# An antibody Fv on the strand face of RL4503

The binder covered a patch of β-strands, with adjoining loops and a small piece of helix, on UPF0235 protein RL4503 from Rhizobium johnstonii. Hydrophobic, polar and charged side chains lay close together on this surface. All structures and changes in binding were predicted by computer, and none was measured in a laboratory.

Target sequence: MSSPWSLFDDHLRLAVRLTPNGGRDALDGIEADGEGEAFLKARVTAVPEKGKANKALMLLIAKSLRIPKSSVSLVSGETARKKILRIDGDPEDLVKKLEIFLG

Starting antibody Fv: VH: EVQLVQSGAEVKKPGESLKISCKGSGYTPRIKIIGWVRQMPGKGLEWMGIIYMESGETRYSPSFQGQVTISADKSITTAYLQWSSLKASDTAMYYCARIHLNFGVLEFDLWGQGTLVTVSS VL: DIVMTQTPLSSPVTLGQPASISCRSSQSLLNDNSLQSLSWLQQRPGQPPRLLIYEAKYRHSGVPDRFSGSGAGTDFTLKISRVEAEDVGVYYCMQAYQGRATFGGGTKVEIK

Computed backbone of the complex, before any changes:
């Protein structure tokens, strides 16, 4: 199964499948789609309106990794459940944080 | 910090074999896919093929399928481009490049210095 | 195969003035992750190519902000806001959709 992330020099990208209007804010582990592409499952309680779910997702990621909320931004999937996020920082360090959290 | 260093220029005759190399230096764990690009004198860039370093899997441009062999030694982070029988039309500059696979996009984000191959009788 | 067509073939520019290069693909380069599979490369005289812009619009590390990319689908543009002497060279667009790469024919930028 492929990684849900891609490493750049000063950031990483993370593939996420977001379920808005859920029971609680949570990261539910890694899954693969029908093409074998990996993504992180996430739920937020926020509704999908006016970018609220996207903002809640980015805050959830920042909180879970214990990094500044300004380090997390949206690359693609503004109106889609499948999203790609950018997370600024040392990519090797960020991978370690992700592996520990999801482990 | 990461570089691709290619083997030196080659002068060959038609019919001779040749294997040129592309070696990663610096922080090499990020060198997972290497591609080869040909540039004939005074011409543009042509994609030849790629190799996935871990598996050794290759993918060739249709124009180069059967014309060259791409291989790798992952233990020294080195990719190779090889001809069994050179032709004068193989005279060109050959570049290797690291390919960053980013959610289905191949990005040629680090380039070697090039290897000039001259094939003449 | 996806055909990449660049215009103009040559772009002589006065120092400090803008340059604009167009690239068109024979089919959409938008992939299943909503990313544009389009890069711009620069090749200065006597040097290897280098990546300038990836995914149509993102500057690669170390690329000055006078370079910008735009476009989507089949139509893409590279702009240099103020051409400097070091910007002389050939610029290539490149697609790598579905693991197959092709290059545009190149656009020569030169100082007039």
């Amino acid at each position: 199964m492929s990684s849900p992330w891609s490493l750049f020099d000063d950031h990483l990208r993370l593939a996420v499948r977001l379920t808005p209007n859920g029971g609680r804010d949570a990261l539910d582990g890694i899954e693969a789609d029908g093409e074998g592409e990996a993504f992180l499952k996430a739920r937020v309680t926020a509704v999908p309106e006016k970018g609220k779910a996207n903002k809640a997702l980015m805050l959830l990621i920042a909180k879970s990794l214990r990094i500044p909320k300004s380090s997390v931004s949206l690359v693609s999937g503004e109106t889609a459940r499948k999203k790609i996020l950018r997370i600024d920082g040392d990519p090797e360090d960020l991978v370690k944080k992700l592996e520990i959290f999801l482990g | 910090e990461v570089q691709l260093v290619q083997s030196g220029a080659e002068v060959k005759k038609p019919g001779e074999s040749l294997k040129i190399s592309c070696k990663g230096s610096g922080y090499t764990p990020r060198i997972k896919i290497i591609g080869w690009v040909r540039q004939m004198p005074g011409k543009g860039l042509e994609w030849m093929g790629i190799i996935y370093m871990e598996s050794g899997e290759t993918r060739y441009s249709p124009s180069f399928q059967g014309q060259v062999t791409i291989s790798a030694d992952k233990s020294i982070t080195t990719a190779y481009l090889q001809w069994s029988s050179l032709k004068a039309s193989d005279t060109a500059m050959y570049y290797c490049a690291r390919i960053h696979l980013n959610f289905g996009v191949l990005e040629f984000d680090l380039w070697g210095q090039g290897t000039l191959v001259t094939v003449s009788s | 195969d996806i055909v990449m067509t660049q215009t103009p073939l040559s772009s002589p520019v006065t120092l400090g003035q803008p340059a604009s290069i167009s690239c068109r693909s024979s089919q959409s380069l938008l992939n299943d992750n909503s990313l544009q599979s389009l890069s711009w490369l620069q090749q200065r005289p006597g040097q290897p190519p280098r990546l300038l812009i990836y995914e149509a619009k993102y500057r690669h590390s170390g690329v000055p902000d006078r370079f910008s990319g735009s476009g989507a689908g089949t139509d893409f543009t590279l702009k240099i806001s103020r051409v400097e002497a070091e910007d002389v060279g050939v610029y290539y667009c490149m697609q790598a959709y579905q693991g197959r790469a092709t290059f545009g024919g190149g656009t020569k930028v030169e100082i007039k």

Numbering ran sequentially along each chain, without an antibody numbering scheme. Each trial was built on the incumbent, the best design up to that point, and compared with it. Substitutions were carried forward only when a variant became the incumbent.

## The target's Phe8 strand and its surroundings

Trial 1 put methionine in place of heavy-chain Arg30, in CDR-H1. The arginine had rested against target Leu7, hydrogen-bonded to the backbone of Phe8 and formed salt bridges with Asp9 and Glu92. The predicted effect was negative. Methionine kept only the contact with target Leu7, which suggested that a long nonpolar side chain could not stand in for a charged hydrogen-bond donor beside these acidic residues.

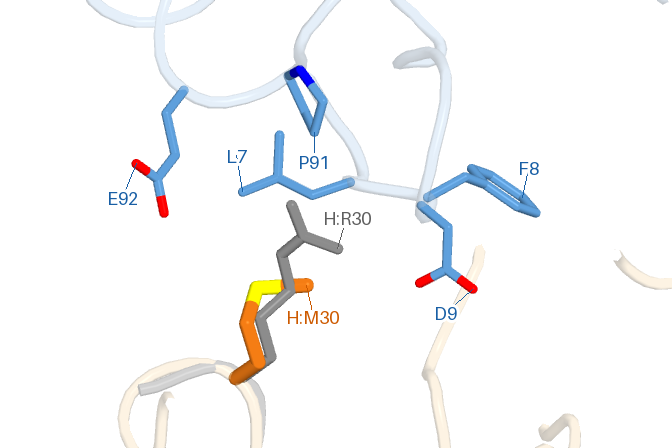
Methionine (orange) in place of heavy-chain Arg30 (gray), with target Leu7, Phe8, Asp9, Pro91 and Glu92 in blue. In every panel, a dashed line is a polar contact in that particular model; a bond that most other predictions lack is treated as absent in the text.

Trial 2 tested histidine in place of light-chain Ser34, a CDR-L1 residue that grazed target Ser76. The predicted effect was neutral. Histidine only brushed target Ser76 and Ala80, probably too lightly to matter.

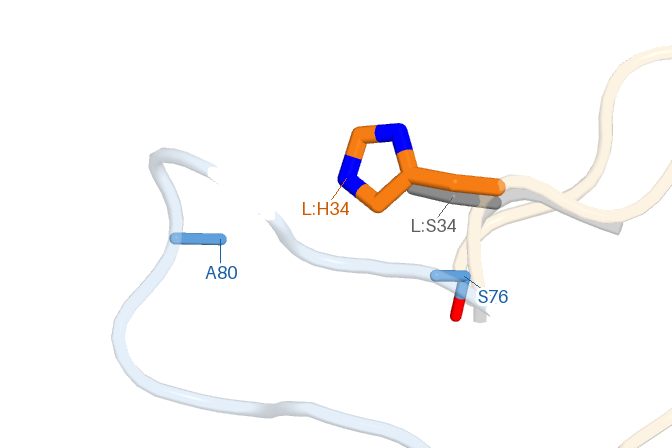
Histidine in place of light-chain Ser34, with target Ser76 and Ala80.

Trial 3 put serine in place of heavy-chain Asn102, a CDR-H3 residue that hydrogen-bonded to target Ser6 and lay against Phe8 and Arg13. In the light chain, glycine replaced Ser34, phenylalanine replaced Tyr58, which skimmed target Arg13 and Val75, and valine replaced Ala101, which had no lasting contact. Together they had a negative predicted effect. The new phenylalanine settled against target Val75, but the serine lost target Arg13, and heavy-chain His100 lost its hydrogen bond to target Ser6. A looser CDR-H3 may have been the cost, though no substitution was isolated.

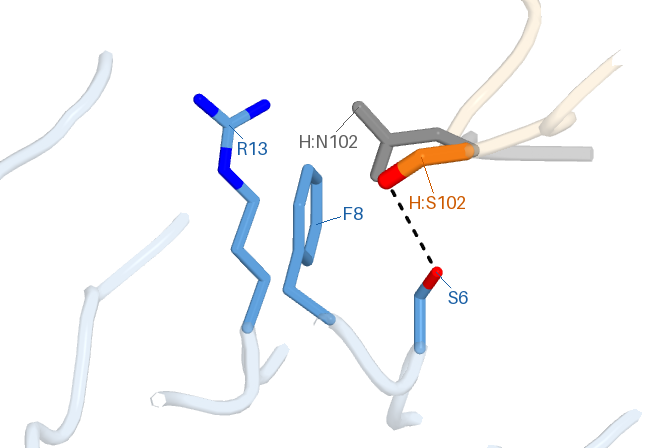
Serine in place of heavy-chain Asn102, with target Ser6, Phe8 and Arg13.

Trial 4 combined aspartate in place of heavy-chain Asn102 with lysine in place of heavy-chain Tyr27, which just reached target Glu92. Valine and threonine also replaced light-chain Leu35 and Tyr54, which leaned on target Ile84 and Phe8, respectively. The predicted effect was strongly negative. The binder could no longer be placed reliably, so its contacts offered no explanation.

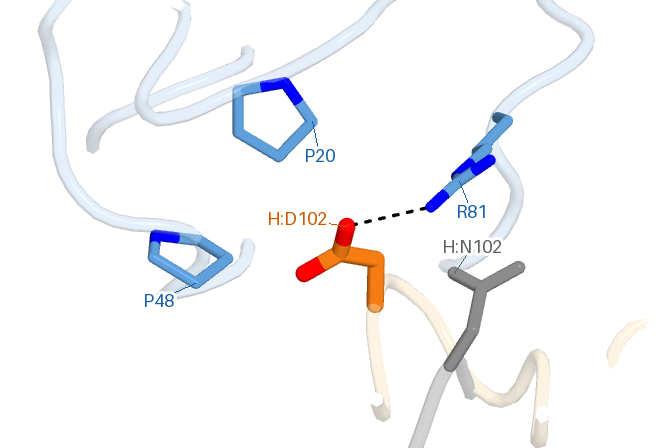
Aspartate in place of heavy-chain Asn102, with the old binder laid onto the new pose near target Pro20, Pro48 and Arg81.

## CDR-H3 and the neighbouring loops

Trial 5 put leucine, proline and serine in place of heavy-chain His100, Leu101 and Asn102, and phenylalanine in place of light-chain Tyr58. The histidine had touched target Phe8 and hydrogen-bonded to Ser6 and the Leu7 backbone, while the old leucine grazed target Ser6. This set had a negative predicted effect. The new leucine kept only target Phe8, heavy-chain Phe103 lost target Trp5 and Ser6, and light-chain Tyr54 lost target Phe8. Contacts formed elsewhere, including a salt bridge from heavy-chain Arg98 to target Asp9, but the altered loop apparently fitted less well overall.

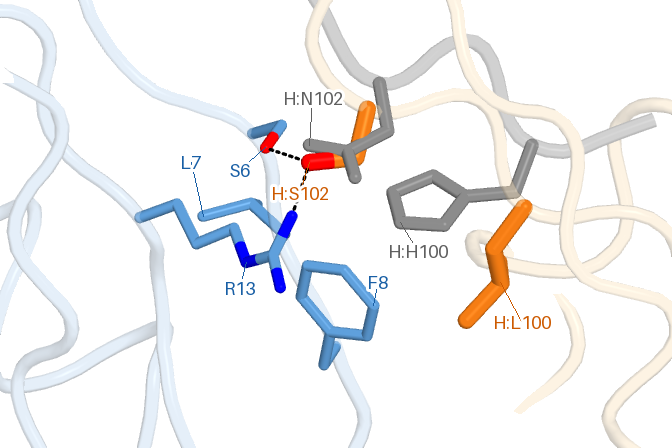
Serine and leucine in place of heavy-chain Asn102 and His100, with target Ser6, Leu7, Phe8 and Arg13.

Trial 6 tried tyrosine in place of heavy-chain Glu107, which made only glancing contact with target Phe8. Its predicted effect was negative. Tyrosine packed against that ring, while heavy-chain Arg30 came away from target Leu7. These small shifts did not clearly explain the result.

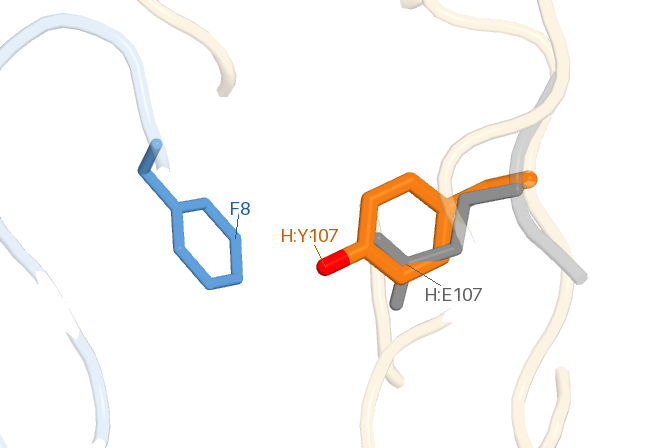
Tyrosine in place of heavy-chain Glu107, with target Phe8.

Trial 7 put leucine in place of heavy-chain Phe103, whose ring nestled among target Pro4, Trp5, Ser6, Arg13, Leu14, Ala15 and Ile84. Lysine and methionine also replaced heavy-chain Arg30 and Glu107, and tyrosine replaced light-chain Leu35. A large negative effect was predicted, with no dependable binding geometry. Losing a well-enclosed aromatic ring was a plausible cause, but it could not be separated from the other changes.

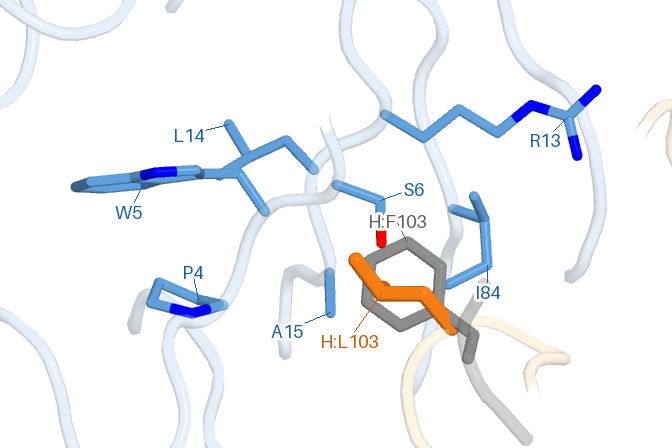
Leucine in place of heavy-chain Phe103, with target residues including Trp5, Arg13, Ala15 and Ile84.

Trial 8 put threonine and isoleucine in place of heavy-chain Asn102 and Glu107, and tyrosine and glycine in place of light-chain Asn33 and Ser34. Light-chain Asn33 had touched target Ile84 and hydrogen-bonded to target Lys82 and, through its backbone, Ser76. The prediction was essentially unchanged. Threonine hydrogen-bonded to target Ser6 and Arg13, isoleucine met target Phe8, and tyrosine traded target Lys82 for Glu37. Losses elsewhere, including the contact of heavy-chain Phe103 with target Trp5, may have offset the gains.

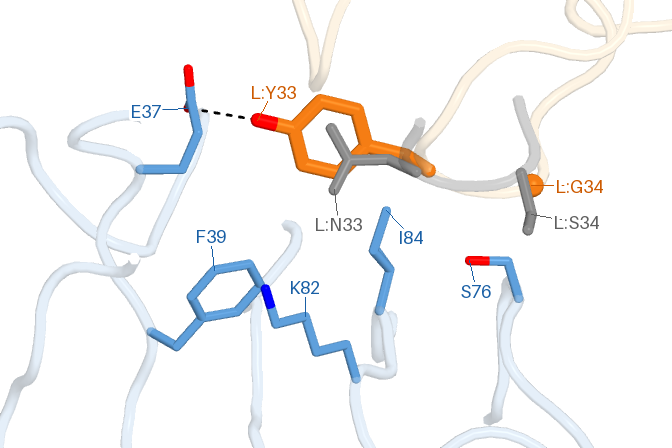
Tyrosine and glycine in place of light-chain Asn33 and Ser34, with target Glu37, Phe39, Ser76, Lys82 and Ile84.

Trial 9 tested methionine in place of heavy-chain Glu107, at the edge of target Phe8. The predicted effect was neutral, leaving the starting design as the incumbent. Methionine lay against the ring, and heavy-chain Asn102 gained a hydrogen bond to target Arg13. Added contact here was evidently not enough by itself.

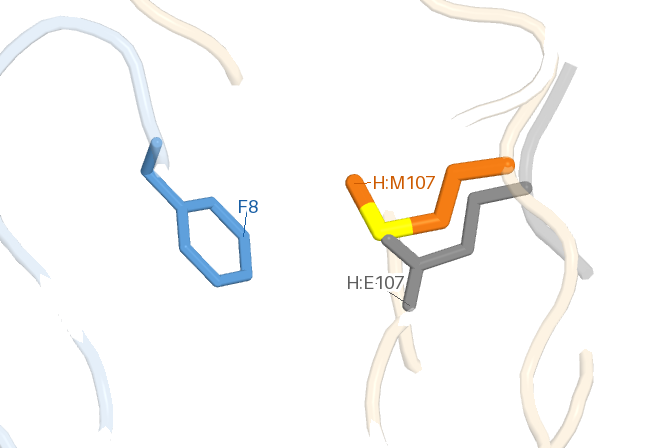
Methionine in place of heavy-chain Glu107, with target Phe8.

Trial 10 put leucine in place of heavy-chain His100 and aspartates in place of heavy-chain Leu101 and Asn102, all near target Ser6. Glycine also replaced light-chain Ser34, beside target Ser76. The predicted effect was sharply negative, and the modelled pose was uncertain. Carboxylates are costly to remove from water, so adjacent aspartates may have suited this partly hydrophobic site poorly, although no reliable contacts could confirm it.

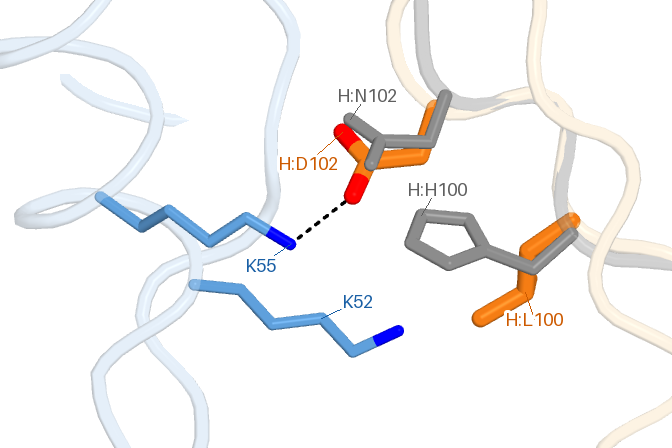
Aspartate and leucine in place of heavy-chain Asn102 and His100, with the old binder laid onto the new pose near target Lys52 and Lys55.

## CDR-L1 and the centre of the interface

Trial 11 put arginine in place of light-chain Asp32, which had no persistent contact with the target. The predicted effect was positive, and this variant became the incumbent. Arginine formed salt bridges with target Asp33 and Glu37 and lay along Glu35, while light-chain Asn33 gained a hydrogen bond to target Glu37. A long, positive side chain probably complemented this acidic patch better than a short, negative one, despite the like charge of target Lys82 nearby.

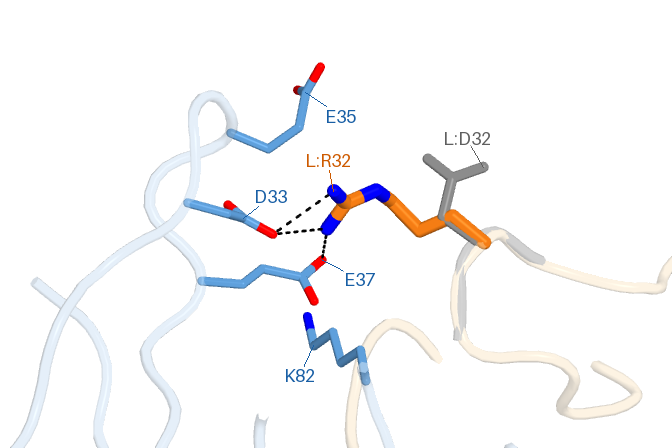
Arginine in place of light-chain Asp32, with target Asp33, Glu35, Glu37 and Lys82.

Trial 12 tried asparagine in place of light-chain Leu35, which rested on target Ile84. This substitution had a strongly negative predicted effect and left no trustworthy pose. Asparagine is close to leucine in size but polar, and the earlier variants with valine or tyrosine here had also fared badly. Both the shape and the hydrophobicity of leucine may therefore have mattered, though only asparagine was tested alone.

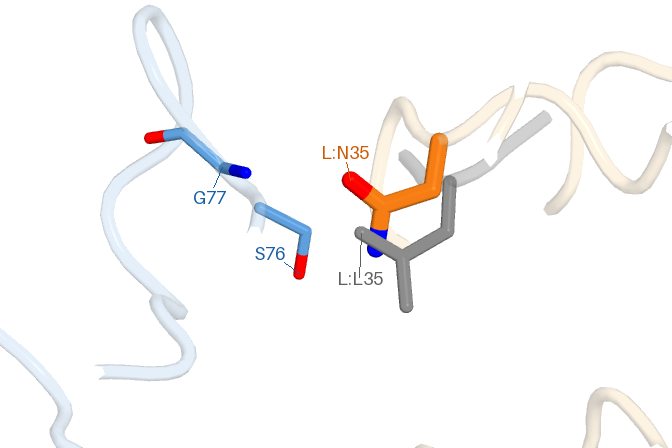
Asparagine in place of light-chain Leu35, with the old binder laid onto the new pose near target Ser76 and Gly77.

Trial 13 put lysine in place of light-chain Arg32, the partner of target Asp33 and Glu37, and phenylalanine in place of light-chain Tyr58. Serine and isoleucine replaced heavy-chain Asn102 and Glu107, near target Phe8. No clear change was predicted, so the incumbent stayed. Lysine formed salt bridges with target Glu35 and Glu37, serine hydrogen-bonded to target Arg13, and isoleucine and phenylalanine met target Phe8 and Val75. Either basic residue seemed able to serve the acidic patch, although the accompanying substitutions could have masked a difference.

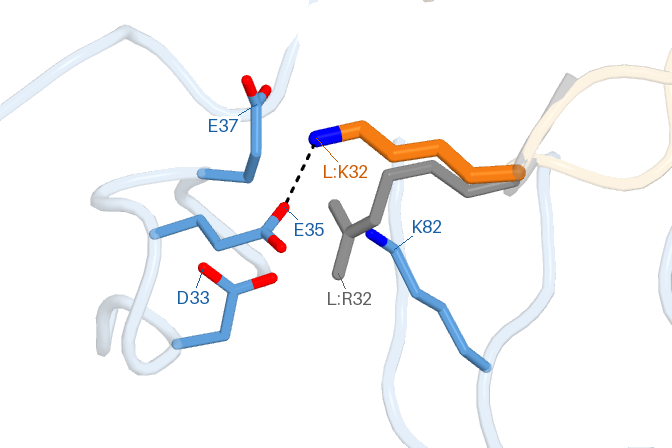
Lysine in place of light-chain Arg32, with target Asp33, Glu35, Glu37 and Lys82.

Trial 14 tested threonine alone in place of heavy-chain Asn102, which contacted target Ser6, Phe8 and Arg13. The predicted effect was strongly negative. The complex was too uncertain for its contacts to show why. Since threonine had been tolerated in trial 8, its effect probably depended on the surrounding residues.

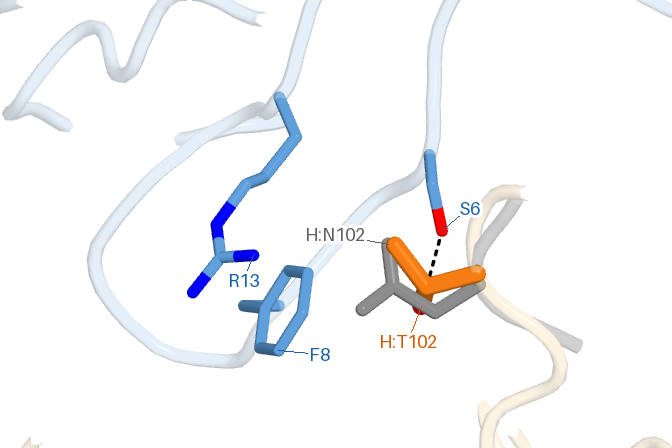
Threonine in place of heavy-chain Asn102, with target Ser6, Phe8 and Arg13.

Trial 15 put phenylalanine in place of heavy-chain Tyr52, which had no stable contact, and leucine in place of heavy-chain His100. Tyrosine replaced light-chain Asn33, then engaged with target Glu37, Ser76, Lys82 and Ile84, and phenylalanine replaced light-chain Tyr58. The combination had a large negative predicted effect. The new tyrosine reached target Phe39 but lost Lys82, and neither heavy-chain Leu100 nor Asn102 hydrogen-bonded to target Ser6. The added packing may not have repaid the combined polar losses, but no single cause stood out.

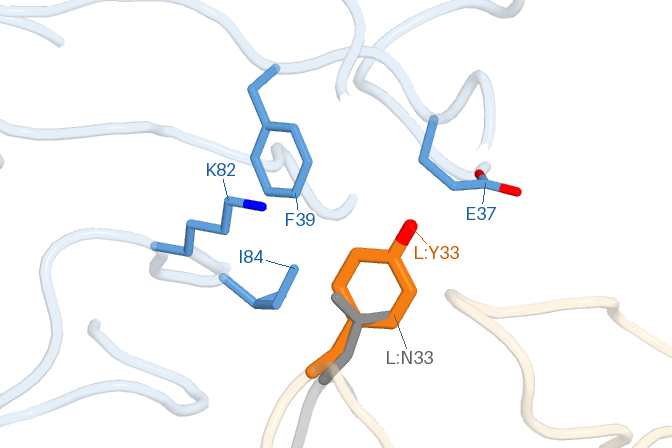
Tyrosine in place of light-chain Asn33, with target Glu37, Phe39, Lys82 and Ile84.

## CDR-H3 and CDR-L2 around target Phe8 and Arg13

Trial 16 put isoleucines in place of heavy-chain His100 and Glu107, both beside target Phe8. Aspartate replaced light-chain Glu55, which formed a salt bridge with target Arg13, and phenylalanine replaced light-chain Tyr58. A positive effect was predicted, and all four substitutions passed into the new incumbent.

Both isoleucines pressed against target Phe8, aspartate kept the salt bridge, and phenylalanine met target Val75. Heavy-chain Arg98 paired with target Asp9, although heavy-chain Asp109 also came near that like charge. Heavy-chain Asn102 moved its hydrogen bond from target Ser6 to Arg13, and light-chain Leu35 came off target Ile84. Aliphatic packing around target Phe8 may have outweighed the loss of the histidine's hydrogen bonds, but the credit belonged to the whole set.

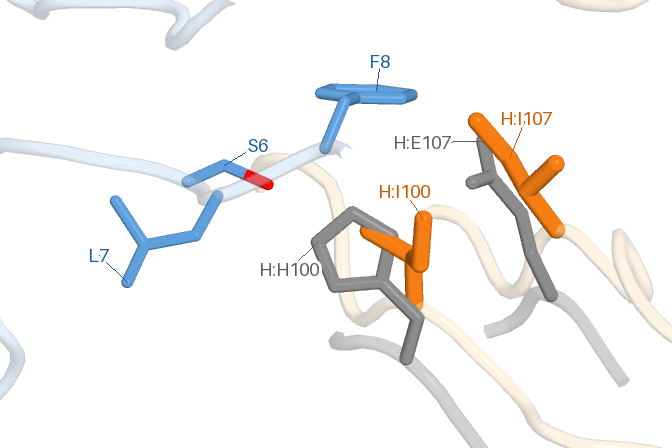
Isoleucines in place of heavy-chain His100 and Glu107, with target Ser6, Leu7 and Phe8.

Trial 17 tried histidine in place of light-chain Ser61, a CDR-L2 residue that hydrogen-bonded to target Asp10. The predicted effect was neutral, and serine stayed. Histidine bonded to the same partner, so it probably offered nothing new.

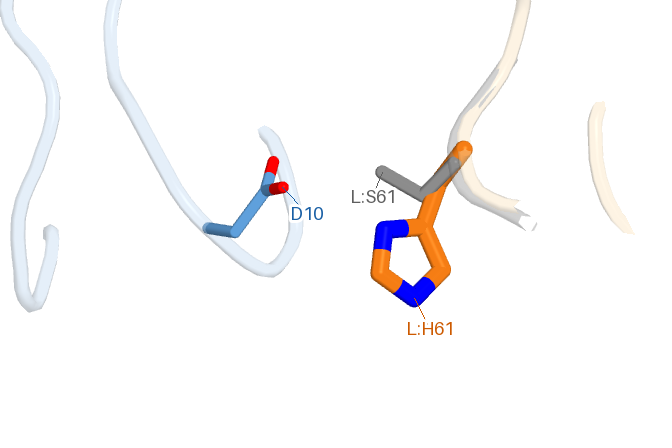
Histidine in place of light-chain Ser61, with target Asp10.

Trial 18 put threonine in place of heavy-chain Asn102, which now lay against target Phe8 and Arg13 and hydrogen-bonded to the latter. The predicted effect was positive, making this variant the incumbent. Threonine kept those contacts and added a hydrogen bond to target Ser6. Light-chain Leu35 regained target Ile84, while heavy-chain Phe103 lost target Ser6 and Leu14. The same substitution had been strongly unfavourable in trial 14, so the changes from trial 16 had presumably created a setting that suited its branched, hydroxyl-bearing side chain.

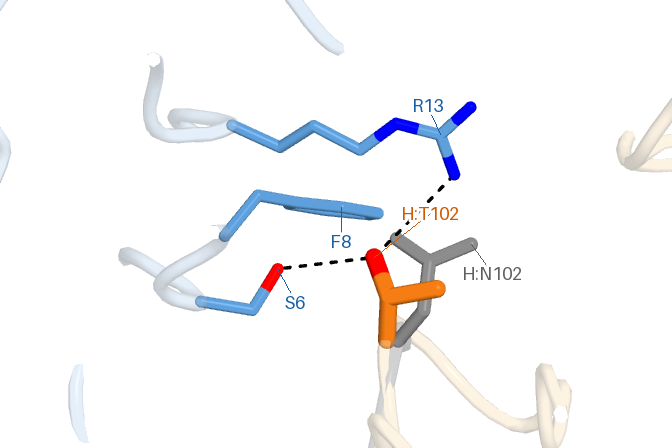
Threonine in place of heavy-chain Asn102, with target Ser6, Phe8 and Arg13.

## The interface as a whole

The design from trial 18 was the best overall, and relative to the start its predicted effect was strongly positive. It carried the new residues Ile100, Thr102 and Ile107 in the heavy chain, and Arg32, Asp55 and Phe58 in the light chain. Its interface was modelled with confidence.

Final antibody Fv: VH: EVQLVQSGAEVKKPGESLKISCKGSGYTPRIKIIGWVRQMPGKGLEWMGIIYMESGETRYSPSFQGQVTISADKSITTAYLQWSSLKASDTAMYYCARIILTFGVLIFDLWGQGTLVTVSS VL: DIVMTQTPLSSPVTLGQPASISCRSSQSLLNRNSLQSLSWLQQRPGQPPRLLIYDAKFRHSGVPDRFSGSGAGTDFTLKISRVEAEDVGVYYCMQAYQGRATFGGGTKVEIK

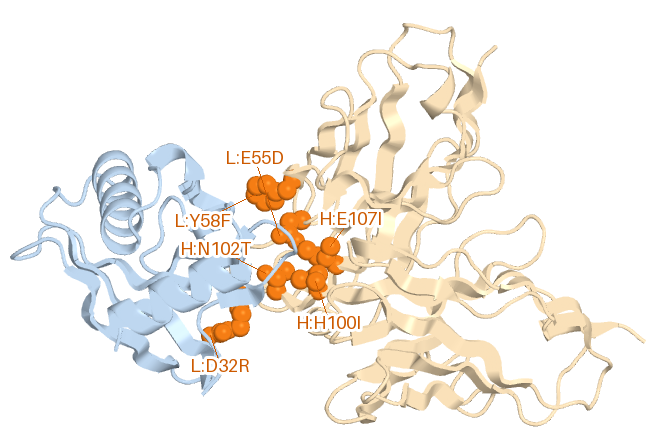
The final complex, with the target in pale blue, the binder in pale orange and side chains that differed from the start as orange spheres.

The predictions favoured a hydrophobic centre flanked by complementary charges. Heavy-chain Ile100 and Ile107 and light-chain Tyr54 surrounded target Phe8, while the ring of heavy-chain Phe103 sat among target Trp5, Arg13, Ala15 and Ile84. Light-chain Leu35 and Phe58 covered target Ile84 and Val75. Heavy-chain Thr102 supplied a small polar partner for target Ser6 and Arg13, and light-chain Asp55 an acidic one for target Arg13. At the edges, single substitutions supported long, basic side chains at heavy-chain position 30, facing target Asp9 and Glu92, and at light-chain position 32, facing target Asp33 and Glu37.

The predictions disfavoured removing the charge at heavy-chain position 30, placing tyrosine at heavy-chain position 107, or replacing light-chain Leu35. Variants with leucine at heavy-chain position 100 or 103, or aspartate at 102, also did poorly, though always alongside other substitutions. Replacing heavy-chain Asn102 was tolerated only in designs that also carried heavy-chain Ile107, so the predictions favoured choosing the residues around target Phe8 as a group.